# Designing a minibinder against the prefoldin alpha subunit

The target is the alpha subunit of prefoldin from Fungi incertae sedis.

Target sequence: MSEPLFINPQIRKYESFVNDRLRKDLEKVLEERDKLYEQIAQLLQLRNQIHVIQKQSQGEMKTMMDVGCDFFMKARIPDTSKIILNVGSNIFVEMPLDDAIKFLEKKEKTLEGQTEKWTNRASEIRAHIKLVLKAISELLQLSE

Starting binder: GVKIVKADVTPDEFKKLFKELLKKNKLDPKELEELIEELIEVLKESASPDSKGPFMRVRFPVTDGGKLREYEFTVSVPPS

The predicted pose of the binder on its target:
Amino acid sequence: MSEPLFINPQIRKYESFVNDRLRKDLEKVLEERDKLYEQIAQLLQLRNQIHVIQKQSQGEMKTMMDVGCDFFMKARIPDTSKIILNVGSNIFVEMPLDDAIKFLEKKEKTLEGQTEKWTNRASEIRAHIKLVLKAISELLQLSE
Amino acid sequence: GVKIVKADVTPDEFKKLFKELLKKNKLDPKELEELIEELIEVLKESASPDSKGPFMRVRFPVTDGGKLREYEFTVSVPPS
């Protein structure tokens, strides 16, 4: 492909802005959202495990689960009525299984709200990218 | 031996004490405070008028005066 004799300087500025700023910002936003999706999946898995324990006959069950970030899950269930949650920094919270399910549901909703905020931010960046790419396309048509 | 310090507290008392202990131990208080608020909301929603004994037990270690101690808070909602 031959080099053009003249390239509109605004096209180079717009291309740099898209590739060096907007696409990198989008990547970071999506990475943060993906981390939240992983946390939500782990909380859903834990909640499902608690539901299974509630349906089983009484007996000691010991489970340990690392839920990522600041959530460490060490489940020791000496009877089927309570669970011990490691909430990080060696802080342990003991509560009935029903309360643990309610807490996990609230935490899931909080995290879902956070993913929605990141998704909206990603959509704003994508819209910005589309506008700049449209401007580039229009400038290229003028330079034909 | 770790010395265990036990206290029976209301949710409001626990929030104040927990916040002070987080600051004293250089923990990120914002995220853990939000977690404890969510737990307390669950506890209050599950409270029975005839509740007897603890609804939630929170344990964590701290270093106080060079000695390792483990606080155990039994958090309960007062009867209505």

All structures and binding outcomes here are predictions drawn from modelled interfaces, and none has been measured.

## 1. Position 39

What does L to N at position 39, in the binder's second helix, do to binding?

Result: Predicted affinity decreases sharply, and the starting design is kept. Binder L39 rests against a hydrophobic patch formed by target V93, M95 and F103. The variant cannot be placed reliably on the target, but a polar amide is probably costly to bury among these side chains.

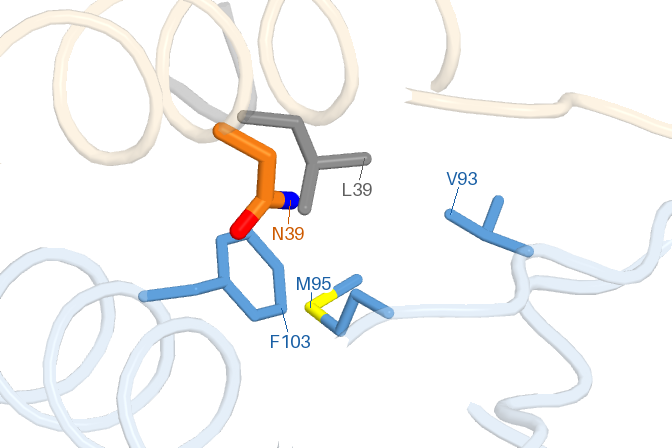
L to N at position 39, laid onto the earlier design's pose, with the old side chain gray, the new one orange and target V93, M95 and F103 blue. Throughout, dashed lines are the polar contacts of just the one model drawn; the discussion ignores those that don't recur across predictions.

## 2. Position 57

How does the binder fare with R to Y at position 57, in its second strand?

Result: The edit is predicted to weaken binding and is dropped. Binder R57 makes a backbone hydrogen bond and a salt bridge with target E94, while lying near the like-charged target K82. Tyrosine cannot form that salt bridge, which may contribute, though the variant's pose is uncertain.

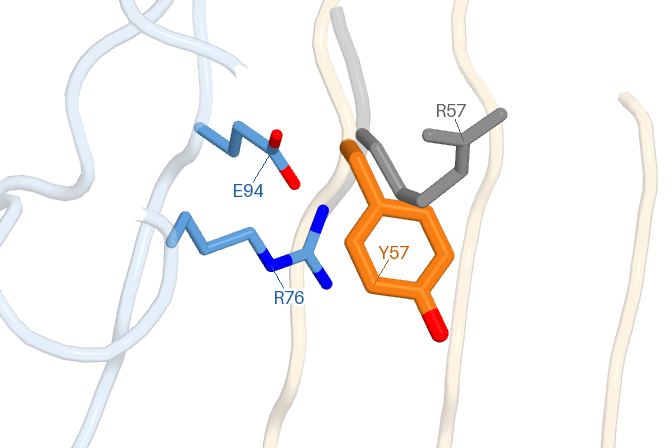
R to Y at position 57, with target R76 and E94.

## 3. Positions 38, 39 and 42

What if the second helix takes E to A at position 38, L to A at position 39 and V to E at position 42?

Result: These edits are predicted to destabilize the complex greatly. All three original residues touch target F103, and binder E38 also hydrogen bonds to target T110. No dependable pose emerges. Shortening two side chains and adding a charge plausibly spoils the packing around target F103, but the effects cannot be separated.

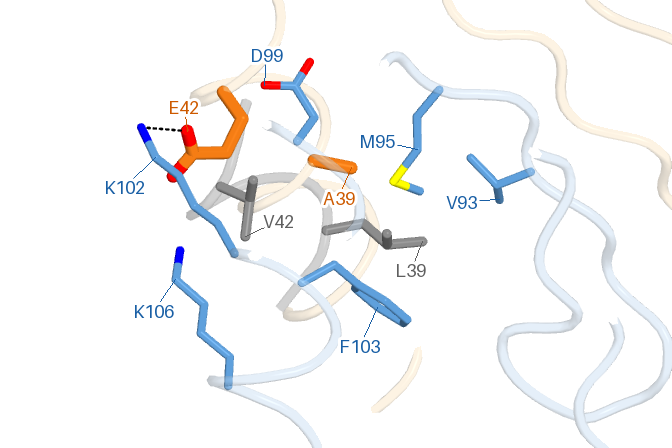
V to E at position 42 and L to A at position 39, with target V93, M95, D99, K102, F103 and K106.

## 4. Positions 38, 39 and 55

What follows from E to N at position 38, L to V at position 39 and F to Y at position 55?

Result: Predicted binding is reduced. Binder E38 and L39 both lie against target F103, whereas binder F55, in the second strand, only grazes target E94, M95, P96 and D99. The shorter helix side chains may fall short of their partners, although there is no trustworthy pose to confirm this.

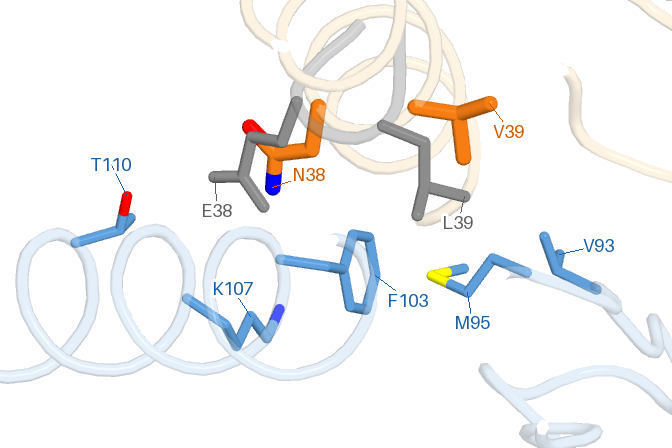
E to N at position 38 and L to V at position 39, with target V93, M95, F103, K107 and T110.

## 5. Position 31

What is the effect of E to Y at position 31, in the second helix?

Result: Predicted binding is essentially unchanged, and the edit is not kept. Binder E31 has no lasting contact with the target, and the tyrosine only brushes target V87. The ring apparently buries too little surface to matter.

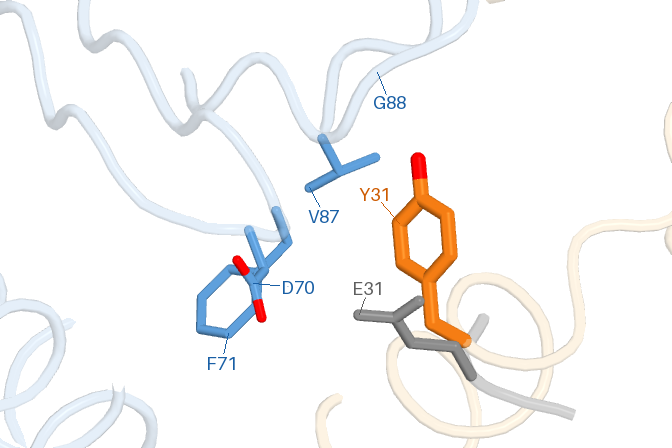
E to Y at position 31, with target D70, F71, V87 and G88.

## 6. Position 41

How does E to Q at position 41, farther along that helix, affect the complex?

Result: Predicted affinity stays about level, so the starting design stands. Binder E41 forms a salt bridge with target K106, which the neutral glutamine scarcely touches. This bridge seems dispensable, perhaps because binder E45 also pairs with the same lysine.

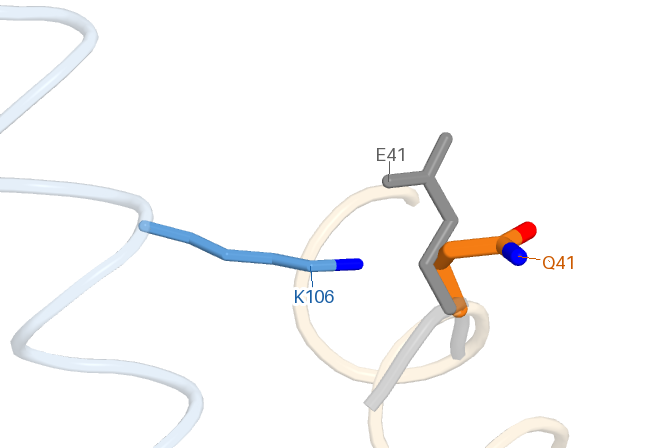
E to Q at position 41, beside target K106.

## 7. Positions 32, 42 and 57

What happens with L to E at position 32, V to G at position 42 and R to V at position 57?

Result: The variant comes out far behind in the prediction. Beforehand, binder L32 skims target V87 and I91, binder V42 nestles among target D99, K102, F103 and K106, and binder R57 pairs with target E94. The new arrangement is unresolved. Glycine removes a packing side chain and can loosen a helix, while valine gives up the salt bridge, so several causes are plausible.

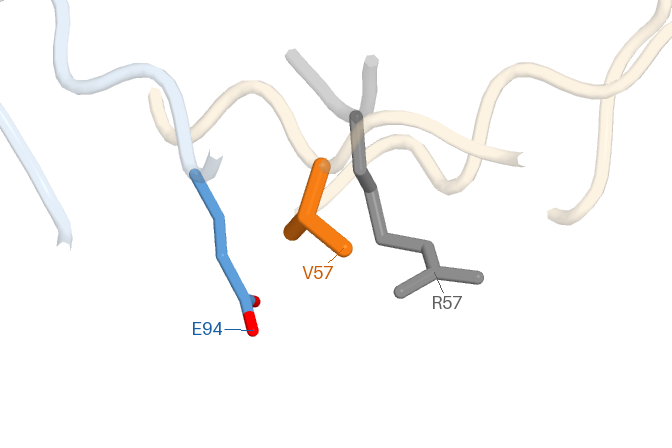
R to V at position 57, beside target E94.

## 8. Position 27

What does L to T at position 27, in a binder loop, do?

Result: Predicted binding is much the same, and the edit is set aside. Binder L27 leans on target S89, whereas threonine makes no persistent contact. This meeting of loops appears to contribute little.

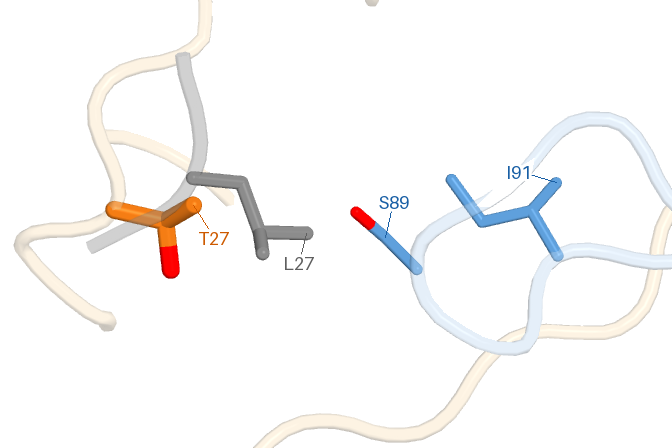
L to T at position 27, with target S89 and I91.

## 9. Position 2

How does the binder fare with V to I at position 2, near its N terminus?

Result: The variant comes out about even in the prediction and is not adopted. Neither side chain stays in contact with the target, so the extra carbon has no evident role in binding.

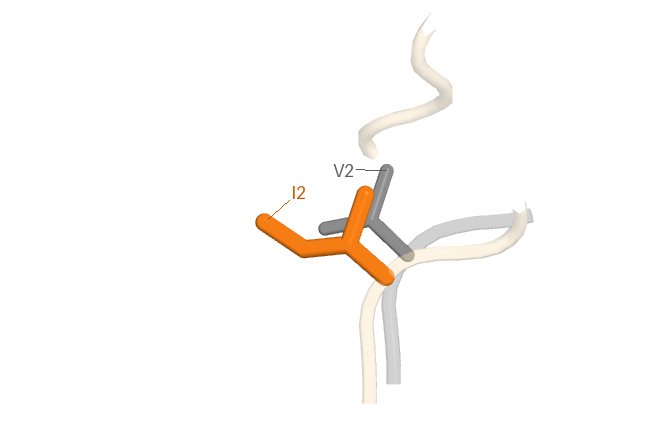
V to I at position 2, with no target residue near enough to draw.

## 10. Position 38

What follows from E to F at position 38, in the second helix?

Result: Predicted affinity decreases, leaving the starting binder as the best design so far. Binder E38 both lies against target F103 and hydrogen bonds to target T110. The variant has no reliable pose, but phenylalanine cannot supply that hydrogen bond, and its ring may be too bulky here.

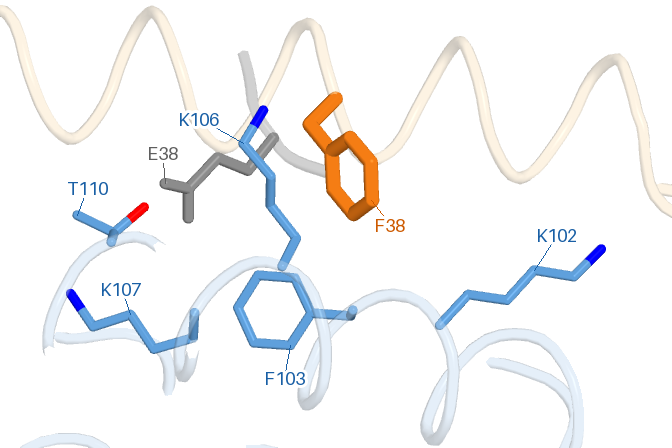
E to F at position 38, with target K102, F103, K106, K107 and T110.

## 11. Position 35

What is the effect of L to T at position 35, in the same helix?

Result: The edit is predicted to strengthen binding greatly, and this variant becomes the best design so far. Like leucine, binder T35 sits against target V87 and F103, but it also touches target K107 and hydrogen bonds to it. Threonine's methyl and hydroxyl groups seem suited to this border between hydrophobic and charged surface.

Nearby, binder E34 gains a hydrogen bond to target Q114, and binder E38 and E41 settle against target K107 and K106, respectively. Binder S46 loses its hydrogen bond to target K102. The smaller side chain may let the helix seat itself differently.

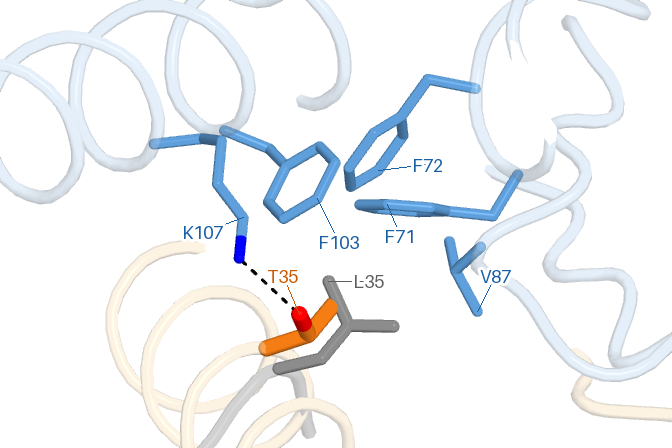
L to T at position 35, with target F71, F72, V87, F103 and K107.

## 12. Positions 46, 61 and 62

What happens with S to K at position 46, P to V at position 61 and V to D at position 62?

Result: Predicted binding is reduced relative to the best design so far. In the helix, binder K46 replaces serine's hydrogen bond to target D99 with packing and a salt bridge. In the strand, position 61 shifts from target N90 to F92, while position 62 remains without a steady partner. Binder T35 and L39 lose their packing against target K107 and M95, respectively, which may contribute.

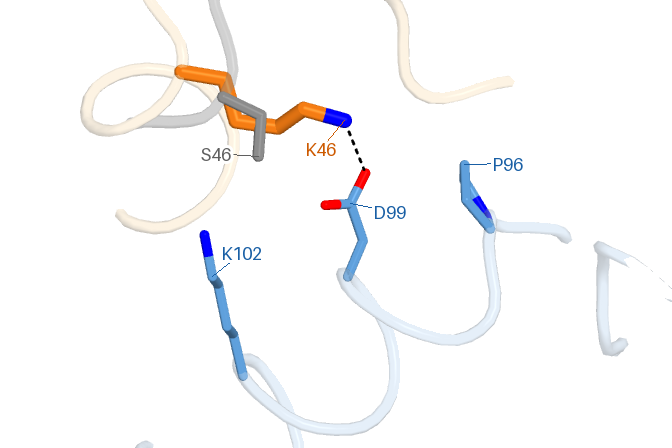
S to K at position 46, with target P96, D99 and K102.

## 13. Position 46

What does S to K at position 46 do by itself?

Result: The edit is predicted to destabilize the complex, so serine stays. Binder K46 again trades the hydrogen bond to target D99 for packing and a salt bridge. These contacts do not explain the decline. Repulsion from nearby target K102, or the cost of restraining a long side chain, might outweigh the new pairing.

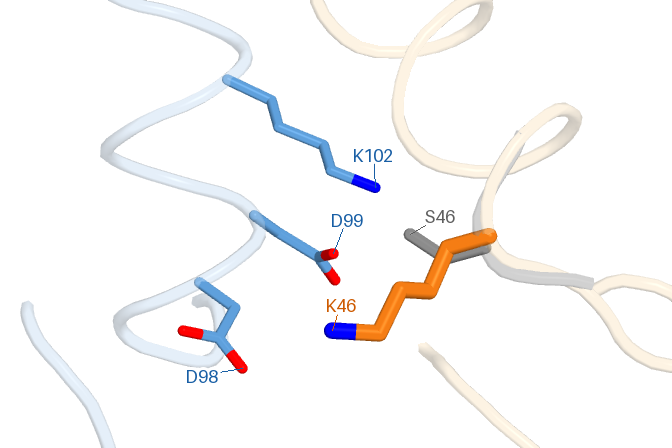
S to K at position 46, with target D98, D99 and K102.

## 14. Positions 34, 38 and 42

How does the second helix respond to E to I at position 34, E to Q at position 38 and V to A at position 42?

Result: Predicted affinity decreases steeply. Binder I34 lacks glutamate's contacts with target T110 and Q114. Binder Q38 keeps the hydrogen bond to target T110 but loses the salt bridge and packing with target K107. Binder A42 touches target K102 and F103 but no longer reaches D99 or K106, and binder T35 stops packing against target K107. The thinner contact along the helix probably matters, though no single edit can be blamed.

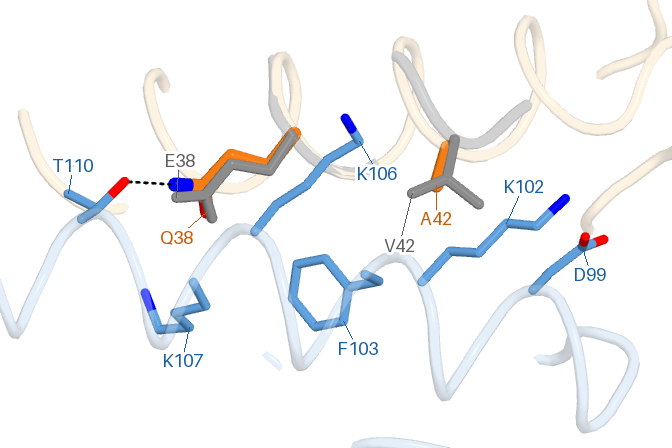
E to Q at position 38 and V to A at position 42, with target D99, K102, F103, K106, K107 and T110.

## 15. Positions 46, 56 and 58

What comes of S to R at position 46, M to I at position 56 and V to H at position 58?

Result: Together they are predicted to weaken binding severely. Binder R46 forms a salt bridge with target D99 in place of serine's hydrogen bond. In the strand, binder I56 loses methionine's contact with target V93, and binder H58 puts a polar ring where valine met that residue. Packing also disappears between binder L39 and target V93 and M95, and between binder T35 and target K107. Disruption of the hydrophobic cluster is a likely contributor.

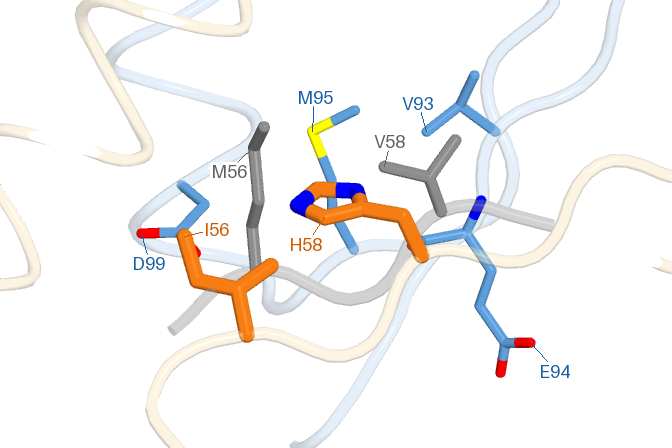
V to H at position 58 and M to I at position 56, with the old binder laid onto the new pose beside target V93, E94, M95 and D99.

## 16. Positions 25, 26 and 34

What follows from N to H at position 25, K to G at position 26 and E to D at position 34?

Result: Predicted binding is improved, and all three edits join the best design so far. Positions 25 and 26, where the binder's first helix gives way to a loop, have no stable target contact before or after. Binder D34 still touches target T110 but lacks glutamate's hydrogen bond to target Q114.

Elsewhere, binder P61 gains contact with target F92. Binder T35 and L39 lose packing against target K107 and M95, respectively, and binder R57 loses its salt bridge with target E94. The contacts offer no clear reason for the gain, although glycine might ease the turn out of the helix.

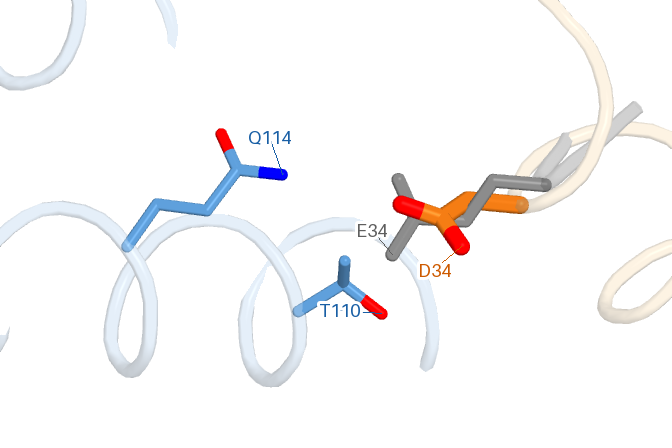
E to D at position 34, with target T110 and Q114.

## 17. Positions 27, 28 and 46

How does the binder fare with L to E at position 27, D to S at position 28 and S to K at position 46?

Result: The variant falls far behind the best design so far in the prediction. Binder E27 only skims target S89, where leucine rested, and loop position 28 has no steady partner either way. Binder K46 again swaps a hydrogen bond for a salt bridge with target D99.

Binder D34 leaves target T110, binder P61 moves from target F92 to N90, and target E94 switches its salt bridge from binder R59 to R57. Lysine was unfavorable alone and may contribute, but its share of this larger loss is unknown.

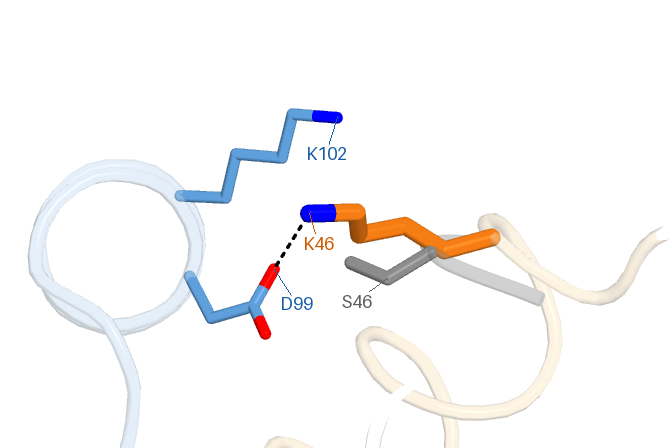
S to K at position 46, with target D99 and K102.

## 18. Positions 37, 51 and 55

What happens with E to Q at position 37, S to G at position 51 and F to P at position 55?

Result: Predicted binding is roughly unchanged, and the edits are not kept. Binder positions 37, in the helix, and 51, in a loop, make no lasting target contact in either design. Binder P55 gives up phenylalanine's faint contact with target K82 and P96. The salt bridge between binder R59 and target E94 also goes, at no apparent net cost.

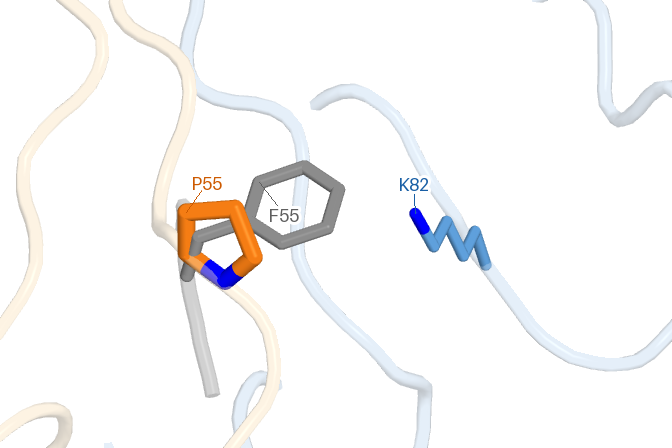
F to P at position 55, beside target K82.

## The final design

The best design overall is variant 16, whose predicted affinity is far above that of the starting binder. It carries L to T at position 35, N to H at position 25, K to G at position 26 and E to D at position 34, and its interface is modelled with confidence.

Final binder: GVKIVKADVTPDEFKKLFKELLKKHGLDPKELEDTIEELIEVLKESASPDSKGPFMRVRFPVTDGGKLREYEFTVSVPPS

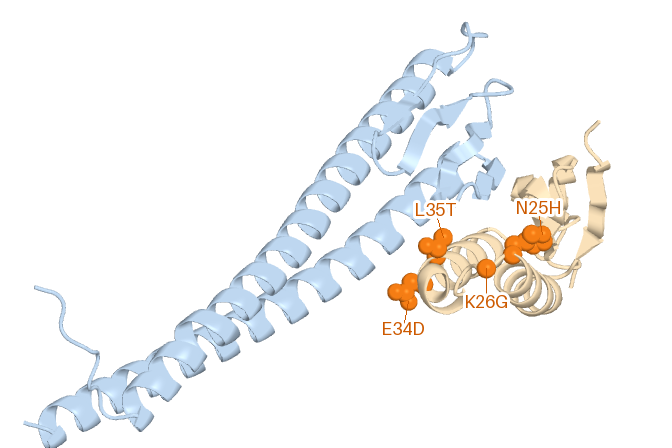
The whole final complex, with the target pale blue, the binder pale orange and the side chains that differ from the start as orange spheres.

## What this target wants from a binder

The predictions favor a hydrophobic center, with binder L39 and V42 against target F103, and binder L39, M56 and V58 around target V93. Alongside it, the backbone of binder R57 and R59 pairs with target E94 and F92, and binder F18, L32 and F60 cover target I91.

At the border of this patch, they favor side chains that both pack and hydrogen bond. The clearest case is threonine at position 35, which reaches target K107. Glutamate at position 38 engages target K107 and T110, and the small serine at position 46 meets target D99. The edits at positions 25, 26 and 34 are supported only as a group.

The predictions argue against asparagine at position 39, phenylalanine at 38, lysine at 46 and tyrosine at 57. Combined edits also suggest caution about shrinking positions 39 and 42, or adding polarity at 42 and 58. Salt bridges alone are a poor guide: predicted binding holds when one is removed at position 41 and is reduced when one is added at position 46.